# Tuning a minibinder against a bacterial WYL domain-containing protein

The target was a bacterial WYL domain-containing protein, possibly just one domain of it. Its site comprised an exposed strand edge, a neighboring helix bearing hydrophobic side chains, and the surrounding loops.

Target sequence: MTTQSHPLISALSAVLTDASERERVPADEIAIHSVEAVDWPDSCLGVPSDGEACSDVVTPGFRVRLARGATYHTDRLGNVRRARRKVHDDTEIRLSYTVSGGIGGWSTTFETDSYRLSEADDEKLRQLITQADFFNVPNVEPTTVIFDGFTRRLKISVGRRQYEVIRGDGIDAEDSAAFHALVAWVEERTPPIFGQSRTTID

Starting binder, 80 residues: DSREELREFAKFLRKYNEDFEKENGVDYEVELIEDEKEDRIYLKFTIDEDASDETYRKLNAQILSALAQFRRENKKKKQQ

Predicted starting complex, target first:
């Protein structure tokens, strides 16, 4: 940590420099629309390159939207990534899926959002959410209590709408095929609890 | 932390820009929006849609000057 750098100033300076170079205009012709404080879910600031492996380290930084230009994601050190596409606040997906329980109190989680997903995956996820009618899927009371059972929590936001569906070893719900397709898509991307799960549990 | 830095910059900008709107005859607003429900905090910059290109350039230059001044004041603060 250096005492000479200010993270917000570093971020804004780096964004203005990058935009000025790309658009070939002086920095004082670049208008800022908004600056948001964001904790990015990975080292790629939510904008991975094709095939890039990103560390799952929460990276504090900023989202800078230019009035007539691109959206930039930054860390606190002046590193910037220009978003490949604009994601509107009212359509942004945020998703968290957690499976927890078992005799050892195991847990695994998958988290993502529209900035991290490829365009194809973002569109696929939107289709799955819509087809499942996710925001109207009922949460039902457990029919039995299963000691050391697993609980699955799927939390999804689309813009300002937020909802969580809870399922588990005591819940007998007649879920649609579309809901199962959504969950399968998410589970394919969720680290397994068993096999490799000793490091996840510890 | 990034959130507190936005709050600090918002305070600085309000103070730094008090005369800009008066001298230029243009509606200019810097708004700090804290949305507890969505756990979001951001600065939003708004200027009259019909502002001239010259006024936009002055605003952008003002923001650059504010960044430079904010940096100077934060260096002094940390040296103390």
């Amino acid at each position: 940590m250096t005492t000479q750098s200010h993270p917000l100033i570093s971020a804004l300076s780096a964004v203005l420099t990058d935009a000025s170079e790309r658009e070939r205009v002086p920095a004082d012709e670049i208008a800022i629309h908004s600056v948001e404080a964001v904790d990015w879910p990975d080292s790629c600031l939510g904008v991975p390159s094709d095939g890039e492996a990103c560390s799952d380290v929460v990276t504090p930084g900023f989202r800078v939207r230019l009035a007539r230009g691109a959206t930039y994601h930054t860390d606190r050190l002046g590193n910037v990534r220009r978003a490949r596409r604009k994601v509107h606040d009212d359509t942004e997906i945020r998703l968290s899926y957690t499976v927890s329980g078992g005799i050892g109190g195991w847990s695994t989680t998958f988290e993502t959002d529209s900035y991290r997903l490829s365009e194809a995956d973002d569109e696929k996820l939107r289709q799955l959410i819509t087809q499942a009618d996710f925001f109207n899927v009922p949460n039902v009371e457990p029919t039995t209590v299963i000691f050391d059972g697993f609980t699955r929590r799927l939390k999804i936001s689309v813009g300002r709408r937020q909802y969580e569906v809870i399922r588990g070893d005591g819940i007998d719900a007649e879920d649609s095929a579309a809901f199962h397709a959504l969950v399968a898509w998410v589970e394919e991307r969720t680290p397994p609890i068993f096999g490799q799960s000793r490091t996840t549990i510890d | 932390d990034s959130r507190e830095e936005l709050r600090e910059f918002a305070k600085f900008l309000r103070k730094y820009n008090e005369d800009f709107e008066k001298e230029n005859g243009v509606d200019y607003e810097v708004e700090l929006i804290e949305d507890e429900k969505e756990d979001r905090i951001y600065l939003k910059f708004t200027i009259d849609e019909d502002a001239s290109d010259e006024t936009y350039r002055k605003l952008n230059a003002q923001i650059l000057s504010a960044l430079a001044q904010f940096r100077r004041e934060n260096k002094k603060k940390k040296q103390q």

All structures and binding effects described here were predicted by computation; none were measured.

The binder's second strand paired with the target's backbone at H33, V35 and A37, while its two helices touched the surface nearby. Each step applied several swaps to the parent, meaning the best design up to that point.

## Step 1: L6W, E8G, K44R

Binder L6, in the first helix, nestled among target L8, V35, E36, A37 and F62. Nearby E8 grazed target H6, and K44, on the pairing strand, leaned on target H33.

When assessed, the variant was predicted to fall far below the parent. It had no reliable binding pose, so new contacts could not be read. Tryptophan may have been too bulky for leucine's niche, and glycine can destabilize a helix.

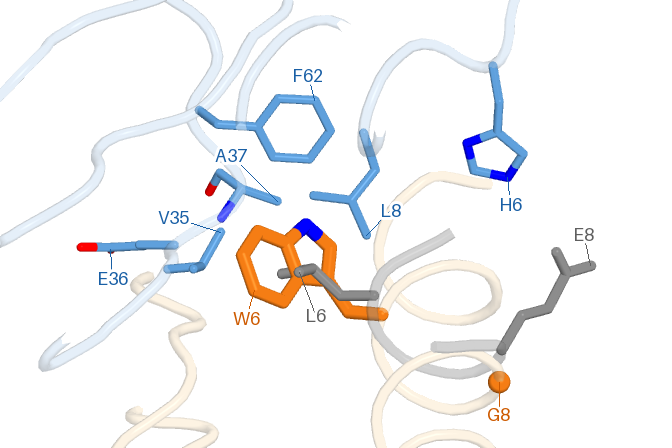
L6W and E8G overlaid on the parent's pose near target H6, L8 and F62, with old side chains gray, new ones orange and target residues blue. In every panel, a dashed line is a polar contact in that particular model; the text counts only contacts that most of the models share.

## Step 2: R3M, L43I, K44R, L64F

Binder R3 brushed target A37, L43 shared a backbone hydrogen bond with target V35, and K44 touched target H33. L64, in the second helix, rested on target A27 and D28.

In the model, these swaps appeared to weaken binding. All four positions kept their partners, while binder Y56 gained contact with target A67 and binder N60 with target E29. The contacts did not explain the decline.

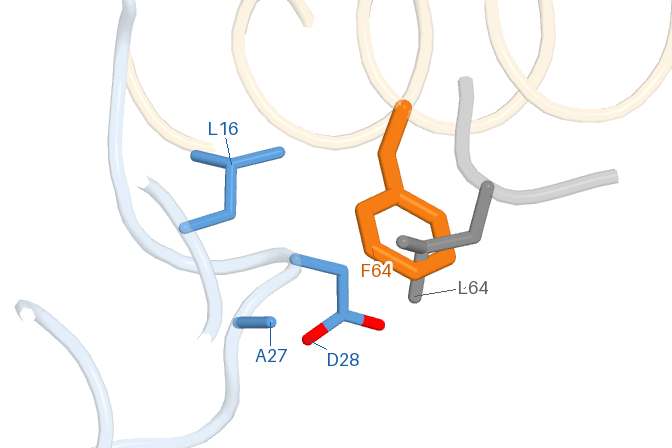
L64F beside target L16, A27 and D28.

## Step 3: D1S, Y42E, L43I

The binder's terminal D1 only just reached target R76. On the pairing strand, Y42 lay against target E36 and L43 bonded to target V35.

This variant would probably bind about as strongly as the parent, according to the prediction. I43 kept the backbone bond, and S1 stayed peripheral. E42 gained a hydrogen bond to target S34 and a salt bridge to target R65, but repulsion from target E36 may have offset them. The parent was retained.

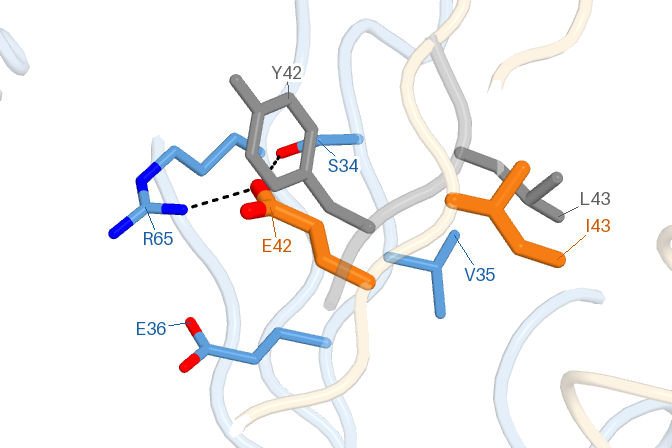
Y42E and L43I with target S34, V35, E36 and R65.

## Step 4: E5H, L6R, D35M, R40K

Binder E5 touched target H6 and P7 and formed a salt bridge with target R76, while L6 filled its niche. R40, on the pairing strand, bridged to target E36; D35, on the first strand, had no lasting contact.

The assessment predicted much poorer binding, with no dependable pose. Putting a charged arginine in a largely nonpolar niche and removing E5's negative charge were both plausible causes.

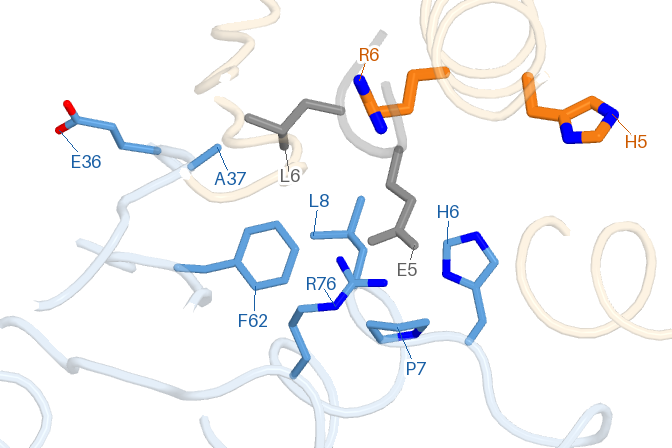
E5H and L6R overlaid on the parent's pose near target H6, F62 and R76.

## Step 5: L6I, Y42H, N60W, F70M

Binder L6 sat by target F62, and Y42 by target E36. In the second helix, N60 hydrogen-bonded to the backbone of target D28 and touched target I30 and A31, while F70 covered target H6 and I9.

The swaps left modelled binding far worse and the binder's placement uncertain. Tryptophan may have crowded the loop that the compact asparagine had gripped, though no swap was tested alone.

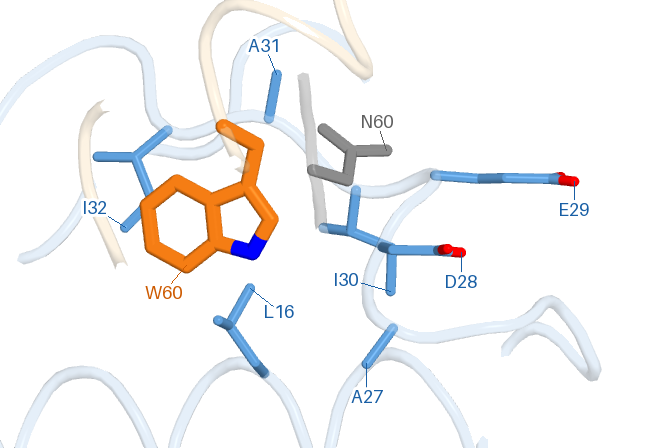
N60W among target D28, I30, A31 and I32.

## Step 6: L6F, E8D, R71A

Binder L6 occupied its niche, and E8 skimmed target H6. R71, in the second helix, lay on target I9 and hydrogen-bonded to target S13.

The variant was expected to bind much less strongly. F6 lost target L8, D8 made no steady contact, and A71 touched only target H6. Binder S2 also let go of target F62 and R76, and binder E5 of target P7, suggesting that the larger ring had displaced the first helix.

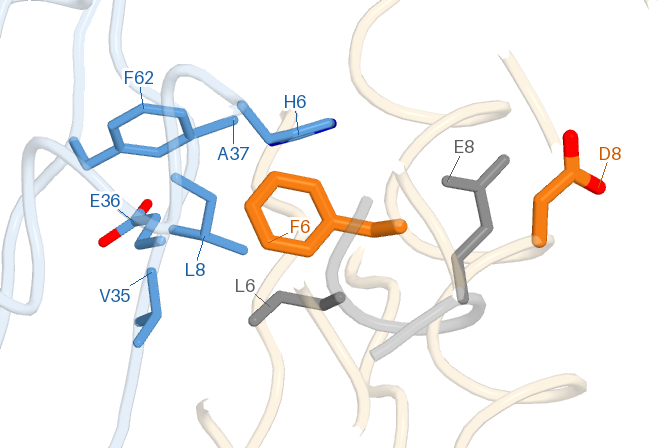
L6F and E8D near target H6, L8, V35 and F62.

## Step 7: L6Q, I41L, K44R

Binder L6 contacted the patch around target V35 and F62, I41 paired backbones with target A37, and K44 met target H33.

On evaluation, predicted binding trailed the parent's by a wide margin, and no trustworthy pose emerged. Burying glutamine's polar amide among hydrophobic side chains could have been costly.

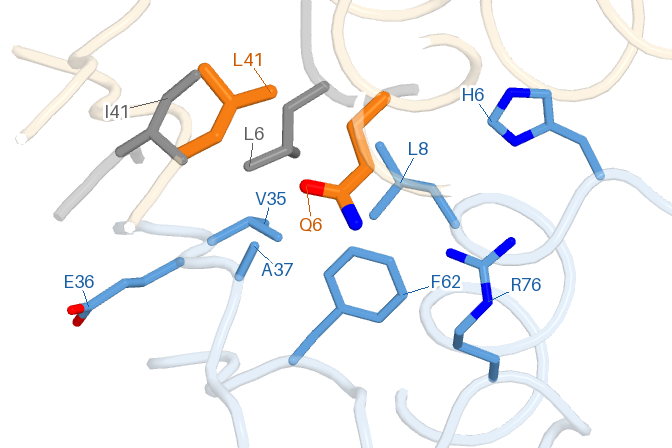
L6Q and I41L with target L8, V35, A37 and F62.

## Step 8: E5R, R40F, N60A

Binder E5 and R40 formed salt bridges with target R76 and E36, respectively, and N60 bonded to the backbone of target D28.

In the model, the binder appeared far worse at holding the target and could not be placed with confidence. None of the new side chains could reproduce those polar links, and R5 may also have repelled target R76.

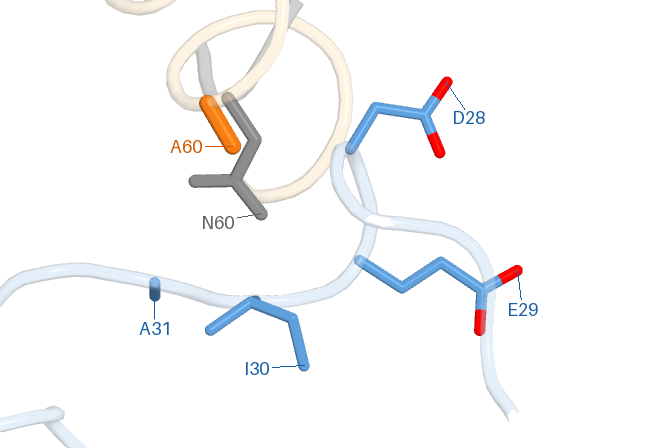
N60A overlaid on the parent's pose beside target D28, E29, I30 and A31.

## Step 9: L6F, L43W, R71L

Binder L6 sat in its niche, L43 paired with target V35, and R71 reached target I9 and S13.

This variant would probably bind far more weakly, the computation indicated, and its pose was unresolved. It shared a ring at position 6 and a nonpolar position 71 with step 6, leaving both suspect alongside the bulky W43.

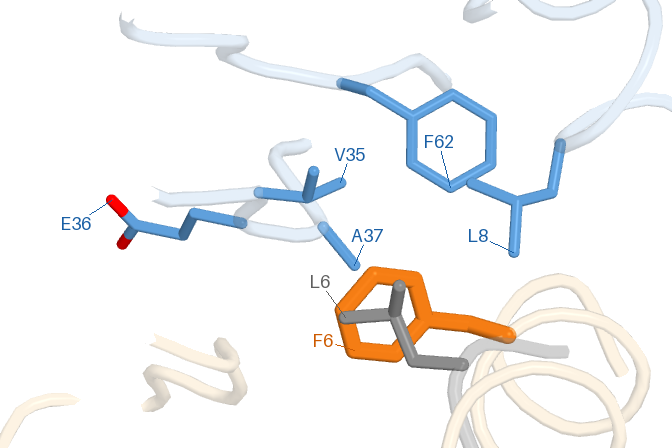
L6F amid target L8, V35, E36, A37 and F62.

## Step 10: L43I, L59H, L67I

Binder L43 bonded to target V35. In the second helix, L59 had no regular partner, while L67 pressed against target I9 and L12.

Once assessed, the variant was predicted to outperform the parent, and all three swaps were carried forward. I43 kept its backbone bond, H59 still lacked steady contact, and I67 retained only target L12. Binder K78 gained a hydrogen bond to the backbone of target Q4, perhaps reflecting a better-seated helix, but no single swap could be credited.

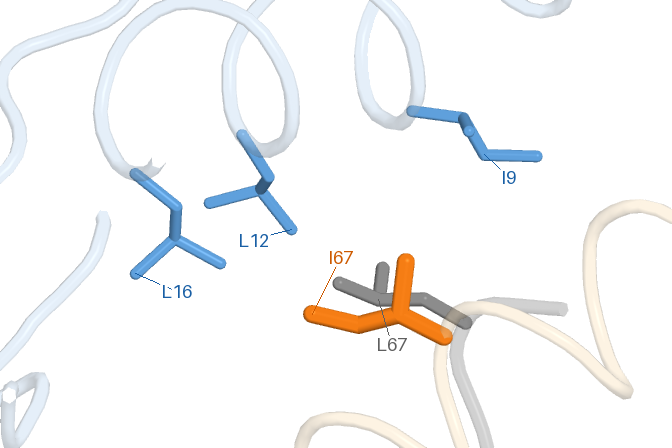
L67I facing target I9, L12 and L16.

## Step 11: I41T, I43R, F45W, R71A

Binder I41, I43 and F45 paired with target A37, V35 and H33, respectively, and F45 also covered target I32. R71 still met target I9 and S13.

These swaps appeared to leave modelled binding much weaker. The backbone bonds survived and W45 touched target I32 and V35, but A71 lost the bond to target S13, and binder L64 lost target A27. Strand pairing seemed insufficient by itself; the polar T41 and charged R43 may have disturbed nearby packing.

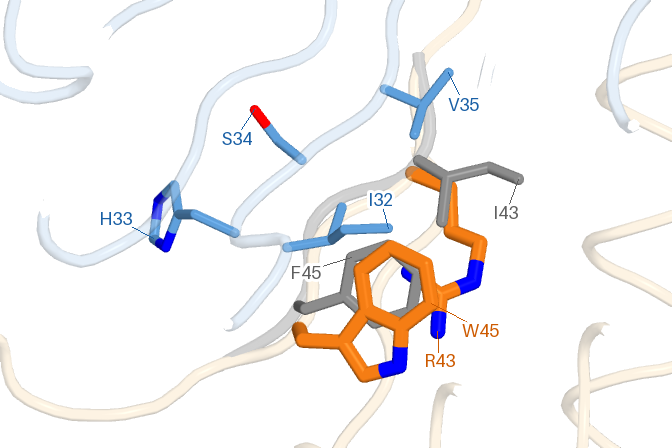
F45W and I43R along target I32, H33, S34 and V35, with the old binder overlaid on the new pose.

## Step 12: S2Q, I41V, Y56V

Binder S2, opening the first helix, touched target F62 and hydrogen-bonded to target R76. I41 paired with target A37, and Y56, in the second helix, lay on target A31 and R68.

The variant was expected to bind about as strongly, so the parent stayed. Q2 hydrogen-bonded to target V38, D39 and G61 but not R76. V41 kept its pairing, and V56 lost steady contact. Gains and losses may have cancelled.

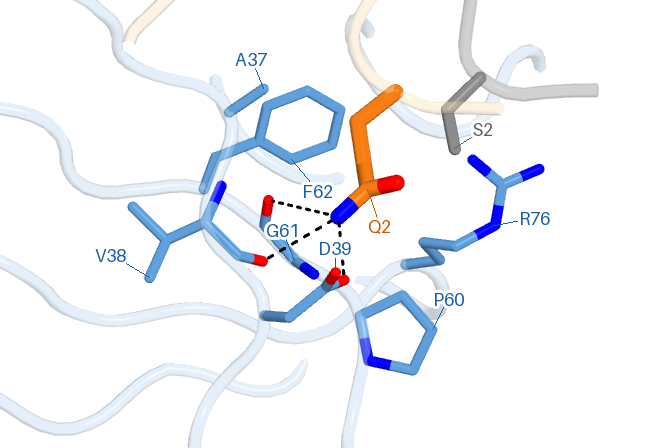
S2Q near target V38, D39, G61 and R76.

## Step 13: E5L, L6V, Y56F

Binder E5 bridged to target R76, L6 filled its niche, and Y56 touched target A31 and R68.

The assessment predicted performance like the parent's, and the swaps were not kept. V6 reached only target A37 and F62, and F56 only target A31. L5 gave up the salt bridge but gained target F62, possibly compensating for its smaller neighbor.

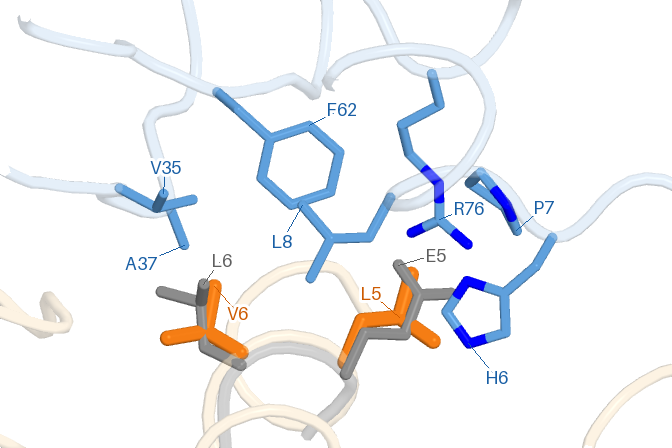
L6V and E5L near target P7, A37, F62 and R76, with the old binder overlaid on the new pose.

## Step 14: F9I, Y42W, Y56V, R71Q

Binder F9, in the first helix, lay against target L8 and L12. Y42 touched target E36, Y56 target A31 and R68, and R71 target I9 and S13.

In the model, the swaps appeared to improve binding, and all four entered the parent. The binder shifted: Q71 hydrogen-bonded to the backbone of target Q4 and H6, V56 settled on target E29, I30 and A31, and W42 stayed on target E36. Binder I9 made only glancing contact, binder L6 lost target L8, and binder S2 lost target F62. A closer fit to the loops may have outweighed the lost packing.

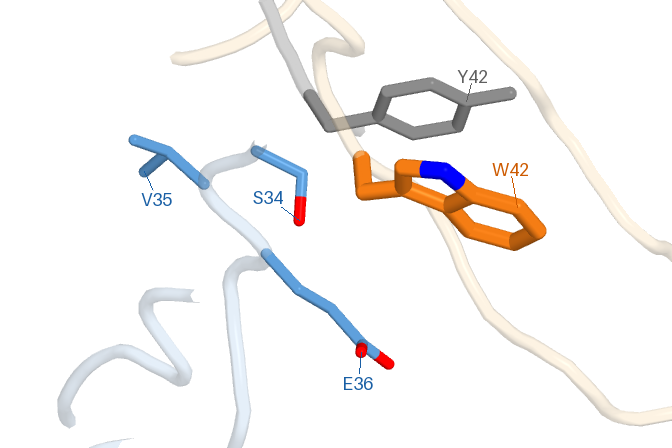
Y42W beside target S34, V35 and E36.

## Step 15: S2Q, T55V, Q69E

Binder S2 now only hydrogen-bonded to target R76. T55 and Q69, in the second helix, had no persistent target contacts.

The variant was predicted to bind more strongly and became the parent. Q2 bonded to the backbone of target V38 and G61 and to target D39, and touched target P60. Unlike in step 12, it also kept target R76. Glutamine's longer reach was a plausible explanation, although V55 and E69, still without steady contacts, could have helped indirectly.

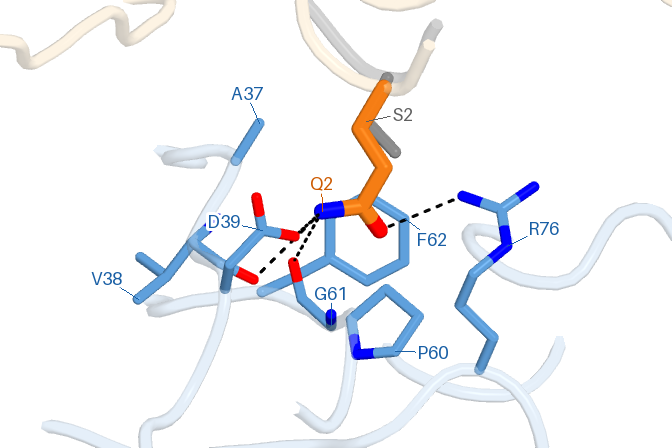
S2Q with target V38, D39, P60, G61 and R76.

## The resulting design

The best design came from step 15 and was predicted to bind far better than the start, with a confidently modelled interface. It carried S2Q, F9I, Y42W, L43I, T55V, Y56V, L59H, L67I, Q69E and R71Q.

Final sequence: DQREELREIAKFLRKYNEDFEKENGVDYEVELIEDEKEDRIWIKFTIDEDASDEVVRKHNAQILSAIAEFQRENKKKKQQ

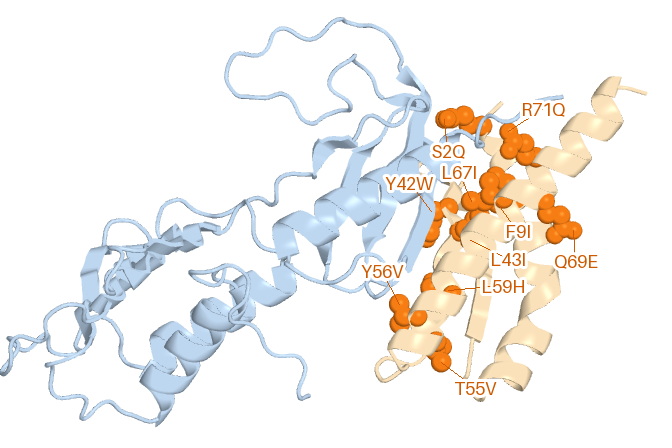
The final complex, with the target pale blue, the binder pale orange and side chains that differ from the start as orange spheres.

## What the target wanted

The predictions favored hydrophobic residues at binder positions 41, 43 and 45, their backbones paired with the target's strand edge, with an aromatic residue at 42 and arginine at 40 beside target E36. Aliphatic side chains at binder 64 and 67 covered the target's helix, and a compact valine at 56 fitted its loop.

Around this core, the favored design used polar side chains: glutamines at binder 2 and 71, histidine at 59 and asparagine at 60 all reached target backbone, while binder E5 bridged to target R76.

The predictions disfavored combinations that stripped out several polar links, made position 71 nonpolar or put polar residues at 41 and 43. Binder position 6 was safest as leucine: variants with aromatic, charged or polar residues there, and even isoleucine, fared far worse, and only the valine variant held level. Because swaps always came in groups, these preferences remained inferences.